Side-chain substitutions in a nanobody directed at a HEPN domain-containing protein

The target was a HEPN domain-containing protein from Bacillaceae, with the sequence: MVEDVKTYSERFNNLESRLYDLENHYVSQLYEKSVIDLNPKELDMCRGYRVLCHAEVESYLEDRALELLNHSRSNWFHHKKINTSLLSLFAHYKFLDNPVINGYEEVGEGNNNRKYMKLDEKIGKICADFKEEKIKMNHGLKQKNLINLLVPLGIDVFELDTAWLSTMDSFGSRRGETAHTSVQTQQPIDLTTEKSDLEIIKHGLKELDELIDNLLED

The starting binder was a nanobody, numbered here sequentially along its chain: QVQLVETGGGLVQPGGSLRLSCTASGFTFSDYYMNWVRQAPGKGLEWLSRITGLRAVKKYADSVKGRFTISRDNAKNTLYLQMNSLQPDDTAVYFCARGLRRTKPDDLSGLSWGQGTQVTVSS

Modelled complex:
């Protein structure tokens, strides 16, 4: 049997594979059951499915942002090339308004040394700060998280499909409820709706994957 | 089986316009990047343009940027190339080609090809 050649990023294909595995491991046998017929173990499997799918989507976003950051850093340090994402990072971090340009710098022990920074040092610091403050500290996949992860890298999240962004927001909210409340106060998960929402999420991630790959070609 | 059929070629005067169409079958059209490529008489293949599956990104060779516009209608499985301000050196056979999503815009390896349509620009 001839398999189709995959056209999305390796990381997106990995996400699809993981979501498929989670569905099969946790819930595929439950689709034919009414929610009122699910026992407590099966209800927990549905909650586990939601939480783990959320983690996979969140990890995809963080990994792709990091890939784009590393690519942009490498362009500078190996080729002295500023691509769109690196230019966007400069604009976001306001280093273009560096006080050193506008006056005397303050010199102080224990302060993050206000001496003149060479361009390579500024670029390295911007990339390190973005990685530590935005990527590693990211917790979630809502529109706010997308803005923090992607707008500084040159992706205009505000131009993305609003229905998809709304679905990402509601998905993140439902995961928070599932992960942080007692099973006895939670409503049972509707697997049909969950699957439908995940298909919407994957479709918008495909579009995002195209945009990220375009910036990686830069 | 993958089929790509180009139409819309013909004879046009310098400065004129043509719109090429490519009807696709045998695969899930929206999952693939699509390309236009041309071959002028006695010359090699020249990549012209690429559009992503969900239309998020369009790219053009410098030789046609500003004059040609790529588009697609995924509901009709059809790729388009609008060609404006045509000049005699645009005379070529124009091919629609299915590409892999991660193929570079000017990398012709791995493409599946249509049969082509002749465009002739002459007074």
């Amino acid at each position: 049997m001839v398999e189709d050649v995959k056209t999305y990023s390796e990381r997106f294909n990995n996400l699809e594979s993981r979501l498929y595995d989670l569905e099969n491991h946790y819930v595929s046998q439950l689709y034919e059951k009414s929610v009122i017929d699910l026992n407590p173990k099966e209800l927990d499997m549905c909650r586990g499915y939601r939480v783990l799918c959320h983690a996979e989507v969140e990890s995809y976003l963080e990994d792709r942002a990091l890939e784009l950051l590393n690519h942009s850093r490498s362009n500078w340090f190996h080729h002295k090339k500023i691509n769109t994402s690196l230019l966007s990072l400069f604009a976001h971090y306001k280093f273009l308004d560096n006080p050193v340009i506008n006056g005397y710098e303050e010199v102080g022990e224990g302060n993050n040394n206000r001496k003149y920074m060479k361009l390579d040092e500024k670029i390295g610091k911007i990339c390190a700060d973005f990685k530590e403050e935005k990527i590693k500290m990211n917790h979630g996949l809502k529109q706010k998280n997308l803005i923090n992860l992607l707008v500084p890298l040159g992706i205009d999240v505000f131009e993305l499909d609003t229905a998809w962004l709304s679905t990402m927001d509601s998905f993140g909210s439902r995961r928070g409820e599932t992960a942080h409340t007692s099973v006895q106060t939670q409503q049972p998960i509707d697997l049909t709706t969950e699957k439908s929402d995940l298909e919407i999420i994957k479709h918008g991630l495909k579009e995002l994957d195209e945009l990220i790959d375009n910036l990686l070609e830069d | 089986q993958v089929q790509l059929v180009e139409t819309g070629g013909g004879l046009v005067q310098p400065g004129g316009s043509l719109r090429l169409s490519c009807t696709a079958s045998g695969f899930t059209f929206s999952d693939y990047y699509m390309n236009w490529v041309r071959q002028a008489p006695g010359k090699g293949l020249e990549w012209l343009s690429r559009i992503t599956g969900l239309r998020a990104v369009k790219k053009y060779a410098d030789s046609v940027k500003g004059r040609f516009t790529i588009s697609r209608d995924n509901a009709k499985n059809t790729l388009y190339l609008q060609m404006n301000s045509l000049q005699p050196d645009d005379t070529a056979v124009y091919f629609c080609a299915r590409g892999l999503r991660r193929t570079k815009p000017d990398d012709l390896s791995g493409l599946s090809w249509g049969q082509g349509t002749q465009v002739t620009v002459s007074s």

All structures were computed, and every statement about binding came from a prediction of the interface rather than from a measurement.

Introduced into the starting binder in the first round, R50→K was a predicted setback for binding. R50, in CDR2, had formed a salt bridge with target E217, whereas the lysine variant could not be placed on the target with confidence. Lysine retains the positive charge but is shorter and lacks arginine's broad guanidinium group, so reach or geometry may have mattered as well as charge. The starting design remained the template, the best design so far and the basis for the next round.

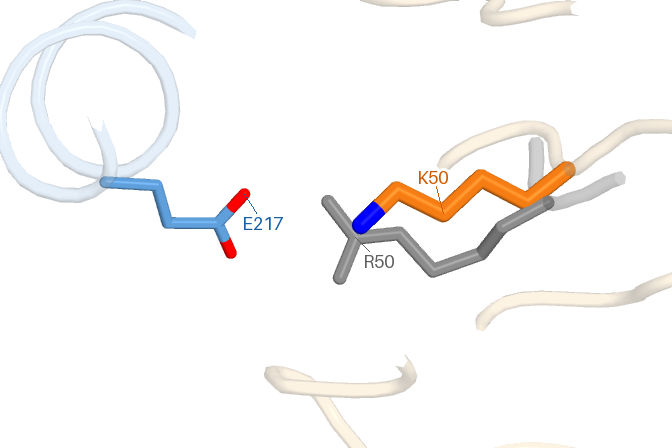
Binder R50→K beside target E217, with the old side chain in gray, the new one in orange and the target in blue. Each close-up shows one of several predicted models, with close polar atoms joined by dashes; the description keeps to bonds found in a majority of the models.

In round two, the D31→E/L54→I variant was predicted to be a far weaker binder than the template. D31 in CDR1 had made a backbone hydrogen bond with target T7. L54 in CDR2 had rested against target H203, K206, E207 and E210, with a backbone hydrogen bond to E210. The variant yielded no reliable complex. Both substitutions were chemically conservative, one lengthening an acid and the other moving a branch closer to the backbone, but their effects could not be separated, and neither was kept.

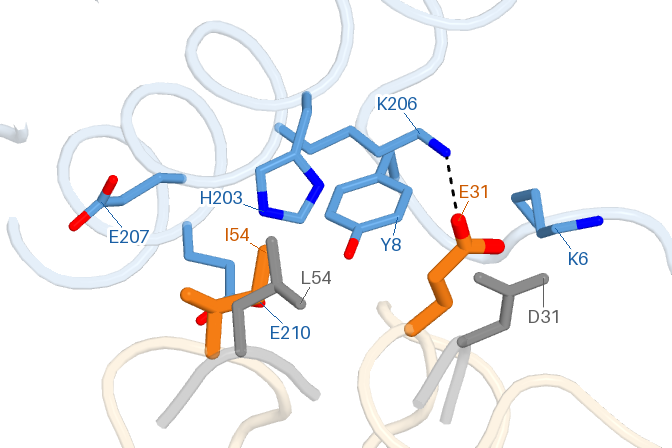
Binder D31→E/L54→I with target K6, Y8, H203, K206, E207 and E210.

P105→N, in round three, was a large loss for predicted binding and was discarded. This CDR3 proline had only grazed target E217, yet with asparagine in its place the binding mode became uncertain. So slight a contact did not explain the result. Because proline restricts the backbone, it may have helped to hold CDR3 in a suitable shape.

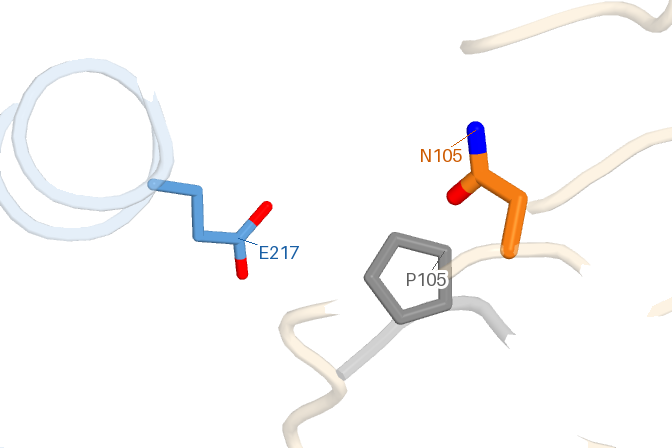
Binder P105→N near target E217.

In round four, G99→Q improved predicted binding. The CDR3 glycine had made no lasting contact, whereas glutamine lay against T7, in a loop near the target's N-terminus, and formed a backbone hydrogen bond with it. Binder D31 also gained packing and a salt bridge with target K6, and its hydrogen bond to target T7 became one between the two backbones. Binder R101, meanwhile, lost its packing against target T7 and Y8. A polar side chain where there had been none apparently seated this loop better overall, and the variant became the template.

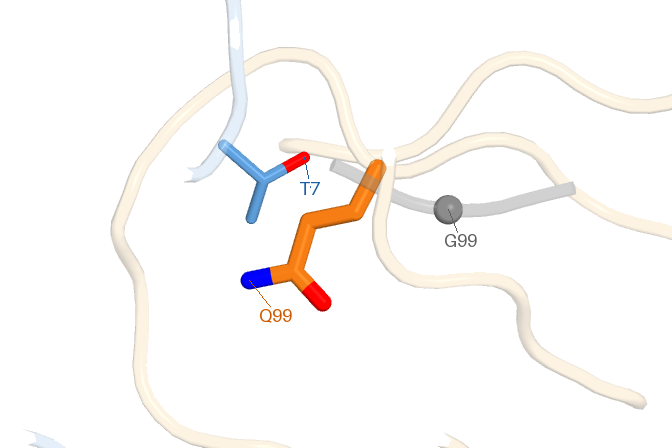
Binder G99→Q with target T7.

When it came to P105→Y in round five, modelled binding to the target got worse. In the current template the proline packed against target E217, which the larger tyrosine hardly touched. Binder R55 gained contacts with target E207 and E210, including a salt bridge to the former, but binder Y33 and G53 lost contacts with target Y8, and binder A56 lost its backbone hydrogen bond to target E210. These scattered changes were consistent with a structural role for the proline, which was retained.

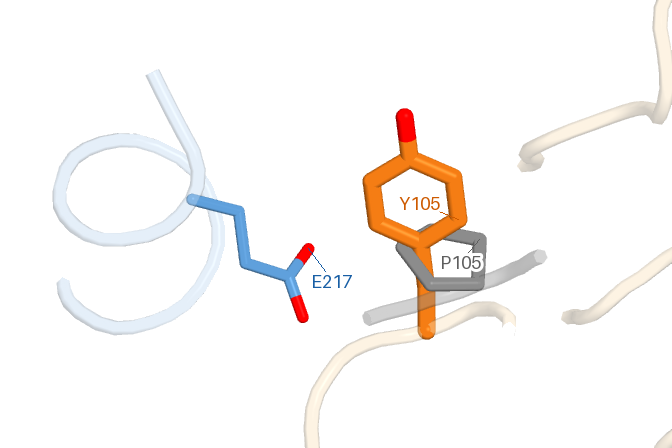
Binder P105→Y near target E217.

Introduced in round six, R102→Y was a predicted improvement for binding. The CDR3 arginine had packed against target T7, Y8 and S9 and formed a salt bridge with target D213, but it also lay close to the like charge of target R64. Tyrosine instead packed against D213, hydrogen-bonded to target E217 and paired its backbone with that of T7. The gain may have come from removing the repulsion while offering the target helix a ring and a hydroxyl group. Contacts in CDR2 also shifted: binder R55 engaged target E207 and E210, while binder G53, L54 and A56 gave up contacts with target Y8 or E210. Much the same shift had accompanied the loss in round five, making it a less likely explanation. Y102 joined Q99 in the template.

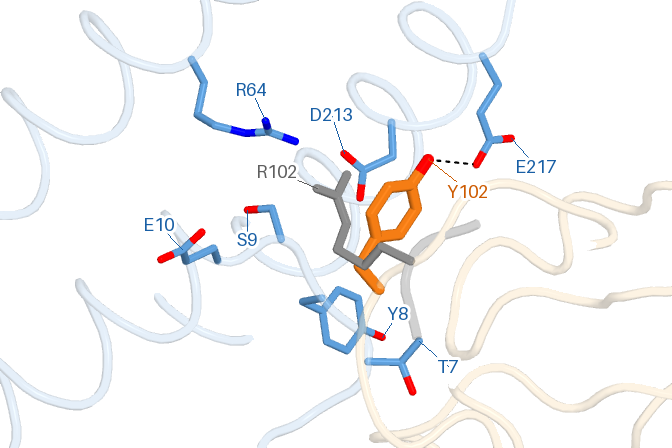
Binder R102→Y among target T7, Y8, S9, E10, R64, D213 and E217.

The R50→S/G53→K variant of round seven was computed to be a much weaker binder than the template. Binder R50 had paired with target E217, and binder G53 had made a backbone hydrogen bond to target E210, but no dependable arrangement was found for the variant. Serine could not supply the salt bridge, and lysine may have crowded a part of CDR2 suited to glycine. Either or both could have been responsible, and the pair was dropped.

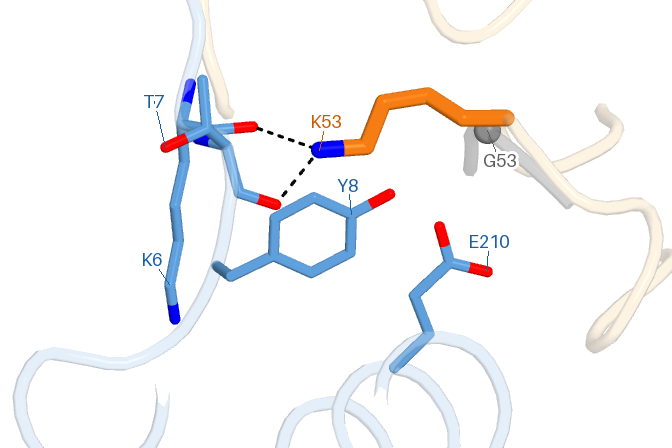
Binder G53→K with target K6, T7, Y8 and E210.

In round eight, L54→T/L100→S was a gain for predicted binding. Binder L54 had lain against target H203, K206 and E207. Threonine gave up H203 but kept the other contacts and the backbone hydrogen bond to target E210, and it added packing and a further hydrogen bond with that glutamate. A small hydroxyl-bearing side chain plausibly suited this charged helix better than leucine did. In CDR3, position 100 only brushed the target's N-terminal loop with either residue. Elsewhere, binder A56 and V57 gained packing against target E207 and E210, respectively, while binder R55 lost its hold on E207 and binder S30 lost a backbone hydrogen bond to target Y8. Although the contacts pointed toward T54, neither substitution was tested alone, and both were carried forward.

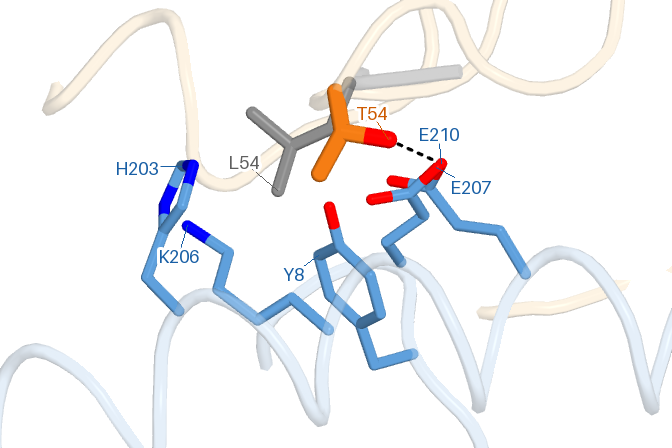
Binder L54→T with target Y8, H203, K206, E207 and E210.

With D31→S in round nine, predicted binding became far worse. The binder's aspartate by then formed salt bridges with target K6 and K206, linking the loop and the helix, and its backbone was hydrogen-bonded to that of target T7. Serine still packed against K6 and made a hydrogen bond to K206, but the salt bridges and the backbone pairing were gone. A neutral polar group thus appeared to be a poor replacement for a negative charge between these lysines, and D31 stayed.

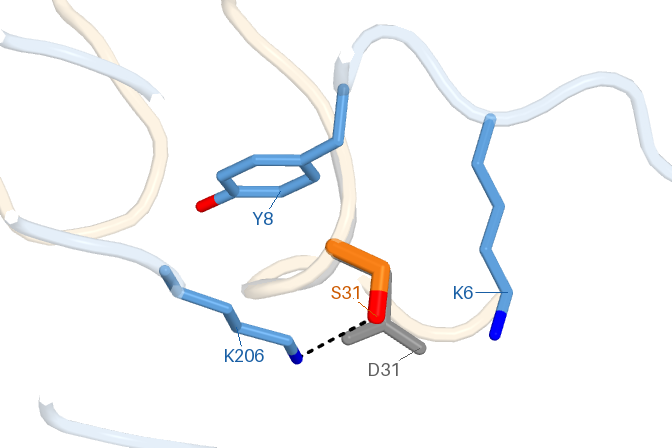
Binder D31→S with target K6, Y8 and K206.

Introduced in round ten, K59→H was a severe setback for modelled binding and was not adopted. The CDR2 lysine had made a hydrogen bond to target N214 and a salt bridge with target E217. Histidine preserved only the hydrogen bond. As it is shorter and mostly uncharged at neutral pH, the likeliest cause was the loss of a positive charge within reach of E217.

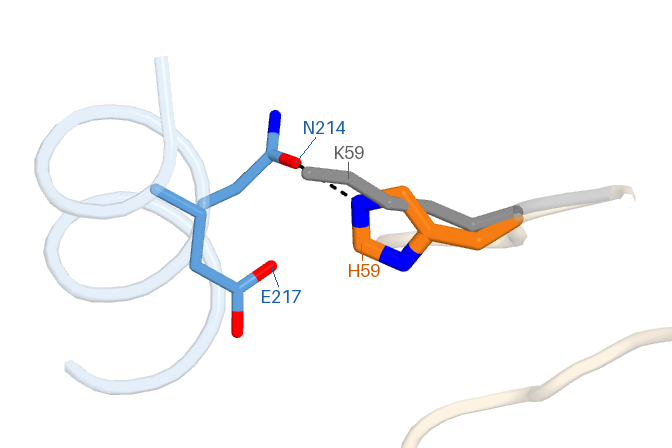
Binder K59→H with target N214 and E217.

In round eleven, the V57→R/P105→H variant was predicted to bind far more weakly than the template. Binder V57 had sat against target E210 and N214, and binder P105 against target E217, but the variant's position on the target was unresolved. Arginine may have been too bulky for the valine's site despite the nearby acid. However, the earlier replacements of P105 had been unfavorable by themselves, so the loss could not be assigned to position 57. The template was unchanged.

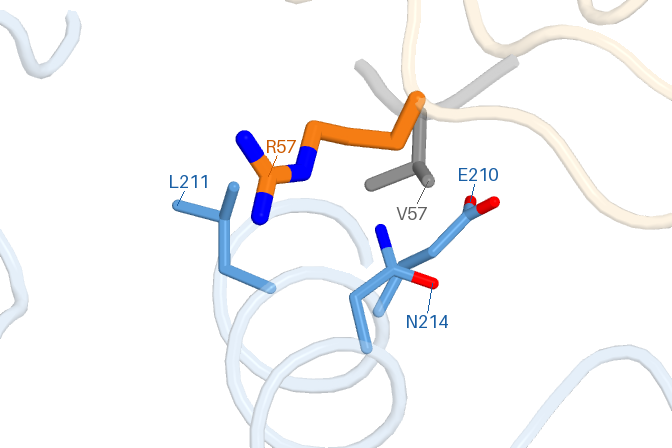
Binder V57→R with target E210, L211 and N214.

Y102→R, which restored the starting residue in round twelve, weakened predicted binding. The binder's tyrosine had packed against target D213 and E217 and hydrogen-bonded to the latter. Arginine made no persistent contact, failing even to recover its earlier salt bridge with D213, and binder V57 lost its packing against target E210. The preference seen in round six therefore held in a binder carrying T54 and S100, and tyrosine was kept.

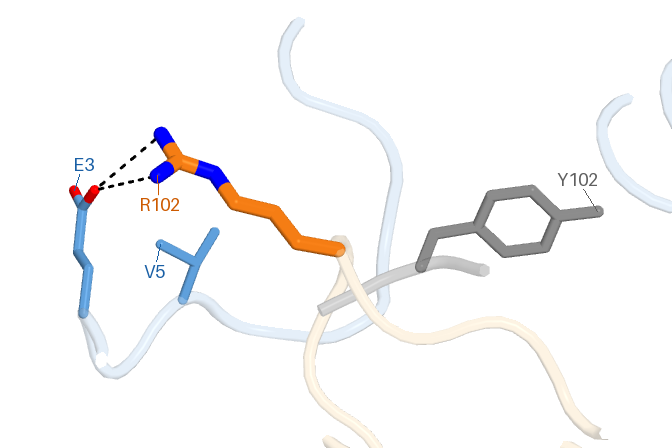
Binder Y102→R with target E3 and V5, the old binder being laid onto the new pose.

As for R50→K/T52→Y in round thirteen, computed binding got much worse. The lysine maintained the salt bridge from binder position 50 to target E217. Binder T52 had packed against and hydrogen-bonded to target E210, whereas tyrosine lay against target E210 and N214 and directed its hydrogen bond to E217, and the binder shifted on the target. The large ring may have displaced a closely fitted CDR2, although R50→K had already been unfavorable alone and could have contributed. Neither substitution was retained.

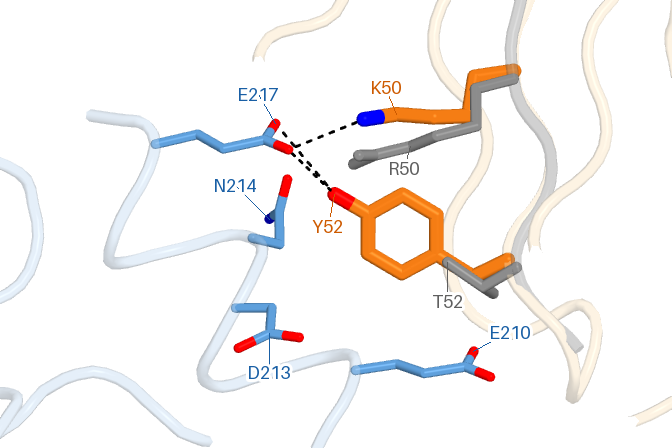
Binder R50→K/T52→Y with target E210, D213, N214 and E217.

Introduced together in round fourteen, A56→S/Y102→V was a predicted setback for binding. Serine preserved the CDR2 alanine's packing against target E207 and added a hydrogen bond to target E210. Valine, however, kept none of the tyrosine's contacts with target D213 and E217, and binder V57 again lost its packing against E210. The resemblance to round twelve suggested that losing the tyrosine outweighed any benefit of the serine, though the two were not separated. The pair was set aside.

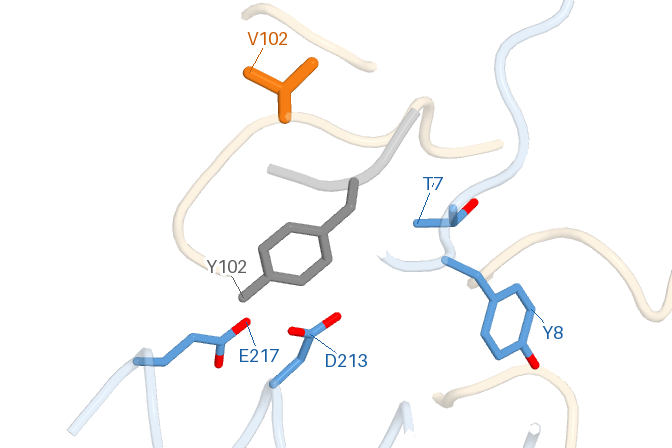
Binder Y102→V with target T7, Y8, D213 and E217.

The best design overall was the template established in round eight. It carried L54→T/G99→Q/L100→S/R102→Y, had a confidently modelled interface and was predicted to bind far better than the starting nanobody.

Its sequence was: QVQLVETGGGLVQPGGSLRLSCTASGFTFSDYYMNWVRQAPGKGLEWLSRITGTRAVKKYADSVKGRFTISRDNAKNTLYLQMNSLQPDDTAVYFCARQSRYTKPDDLSGLSWGQGTQVTVSS

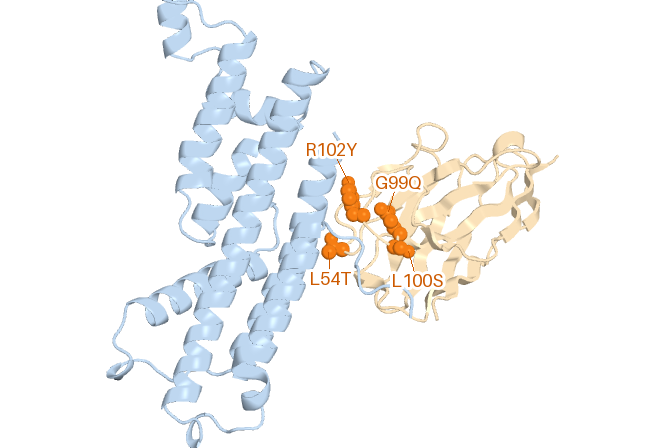
The whole final complex, with the target in pale blue, the binder in pale orange and the side chains that differ from the start as orange spheres.

Taken together, the predictions favored a binder that held both the target's loop at K6 to Y8 and its largely acidic helix from K206 to E217. At the loop, they favored aspartate at binder position 31, between target K6 and K206, and glutamine over glycine at binder position 99, against target T7. Binder Y32 and Y33 added aromatic packing but were never varied. Around target E210, the best design presented the small CDR2 residues T52, G53, T54, A56 and V57, with the threonines supplying side-chain hydrogen bonds. Near target E217, the predictions favored long, positively charged side chains at binder R50 and K59, together with tyrosine at binder position 102 and proline at 105.

The predictions disfavored removing the charge at binder position 31 or 59, shortening binder R50 to lysine, and every tested replacement of binder Y102 or P105. Bulky residues at binder positions 52, 53 and 57 also appeared best avoided, although each was tested only alongside another substitution.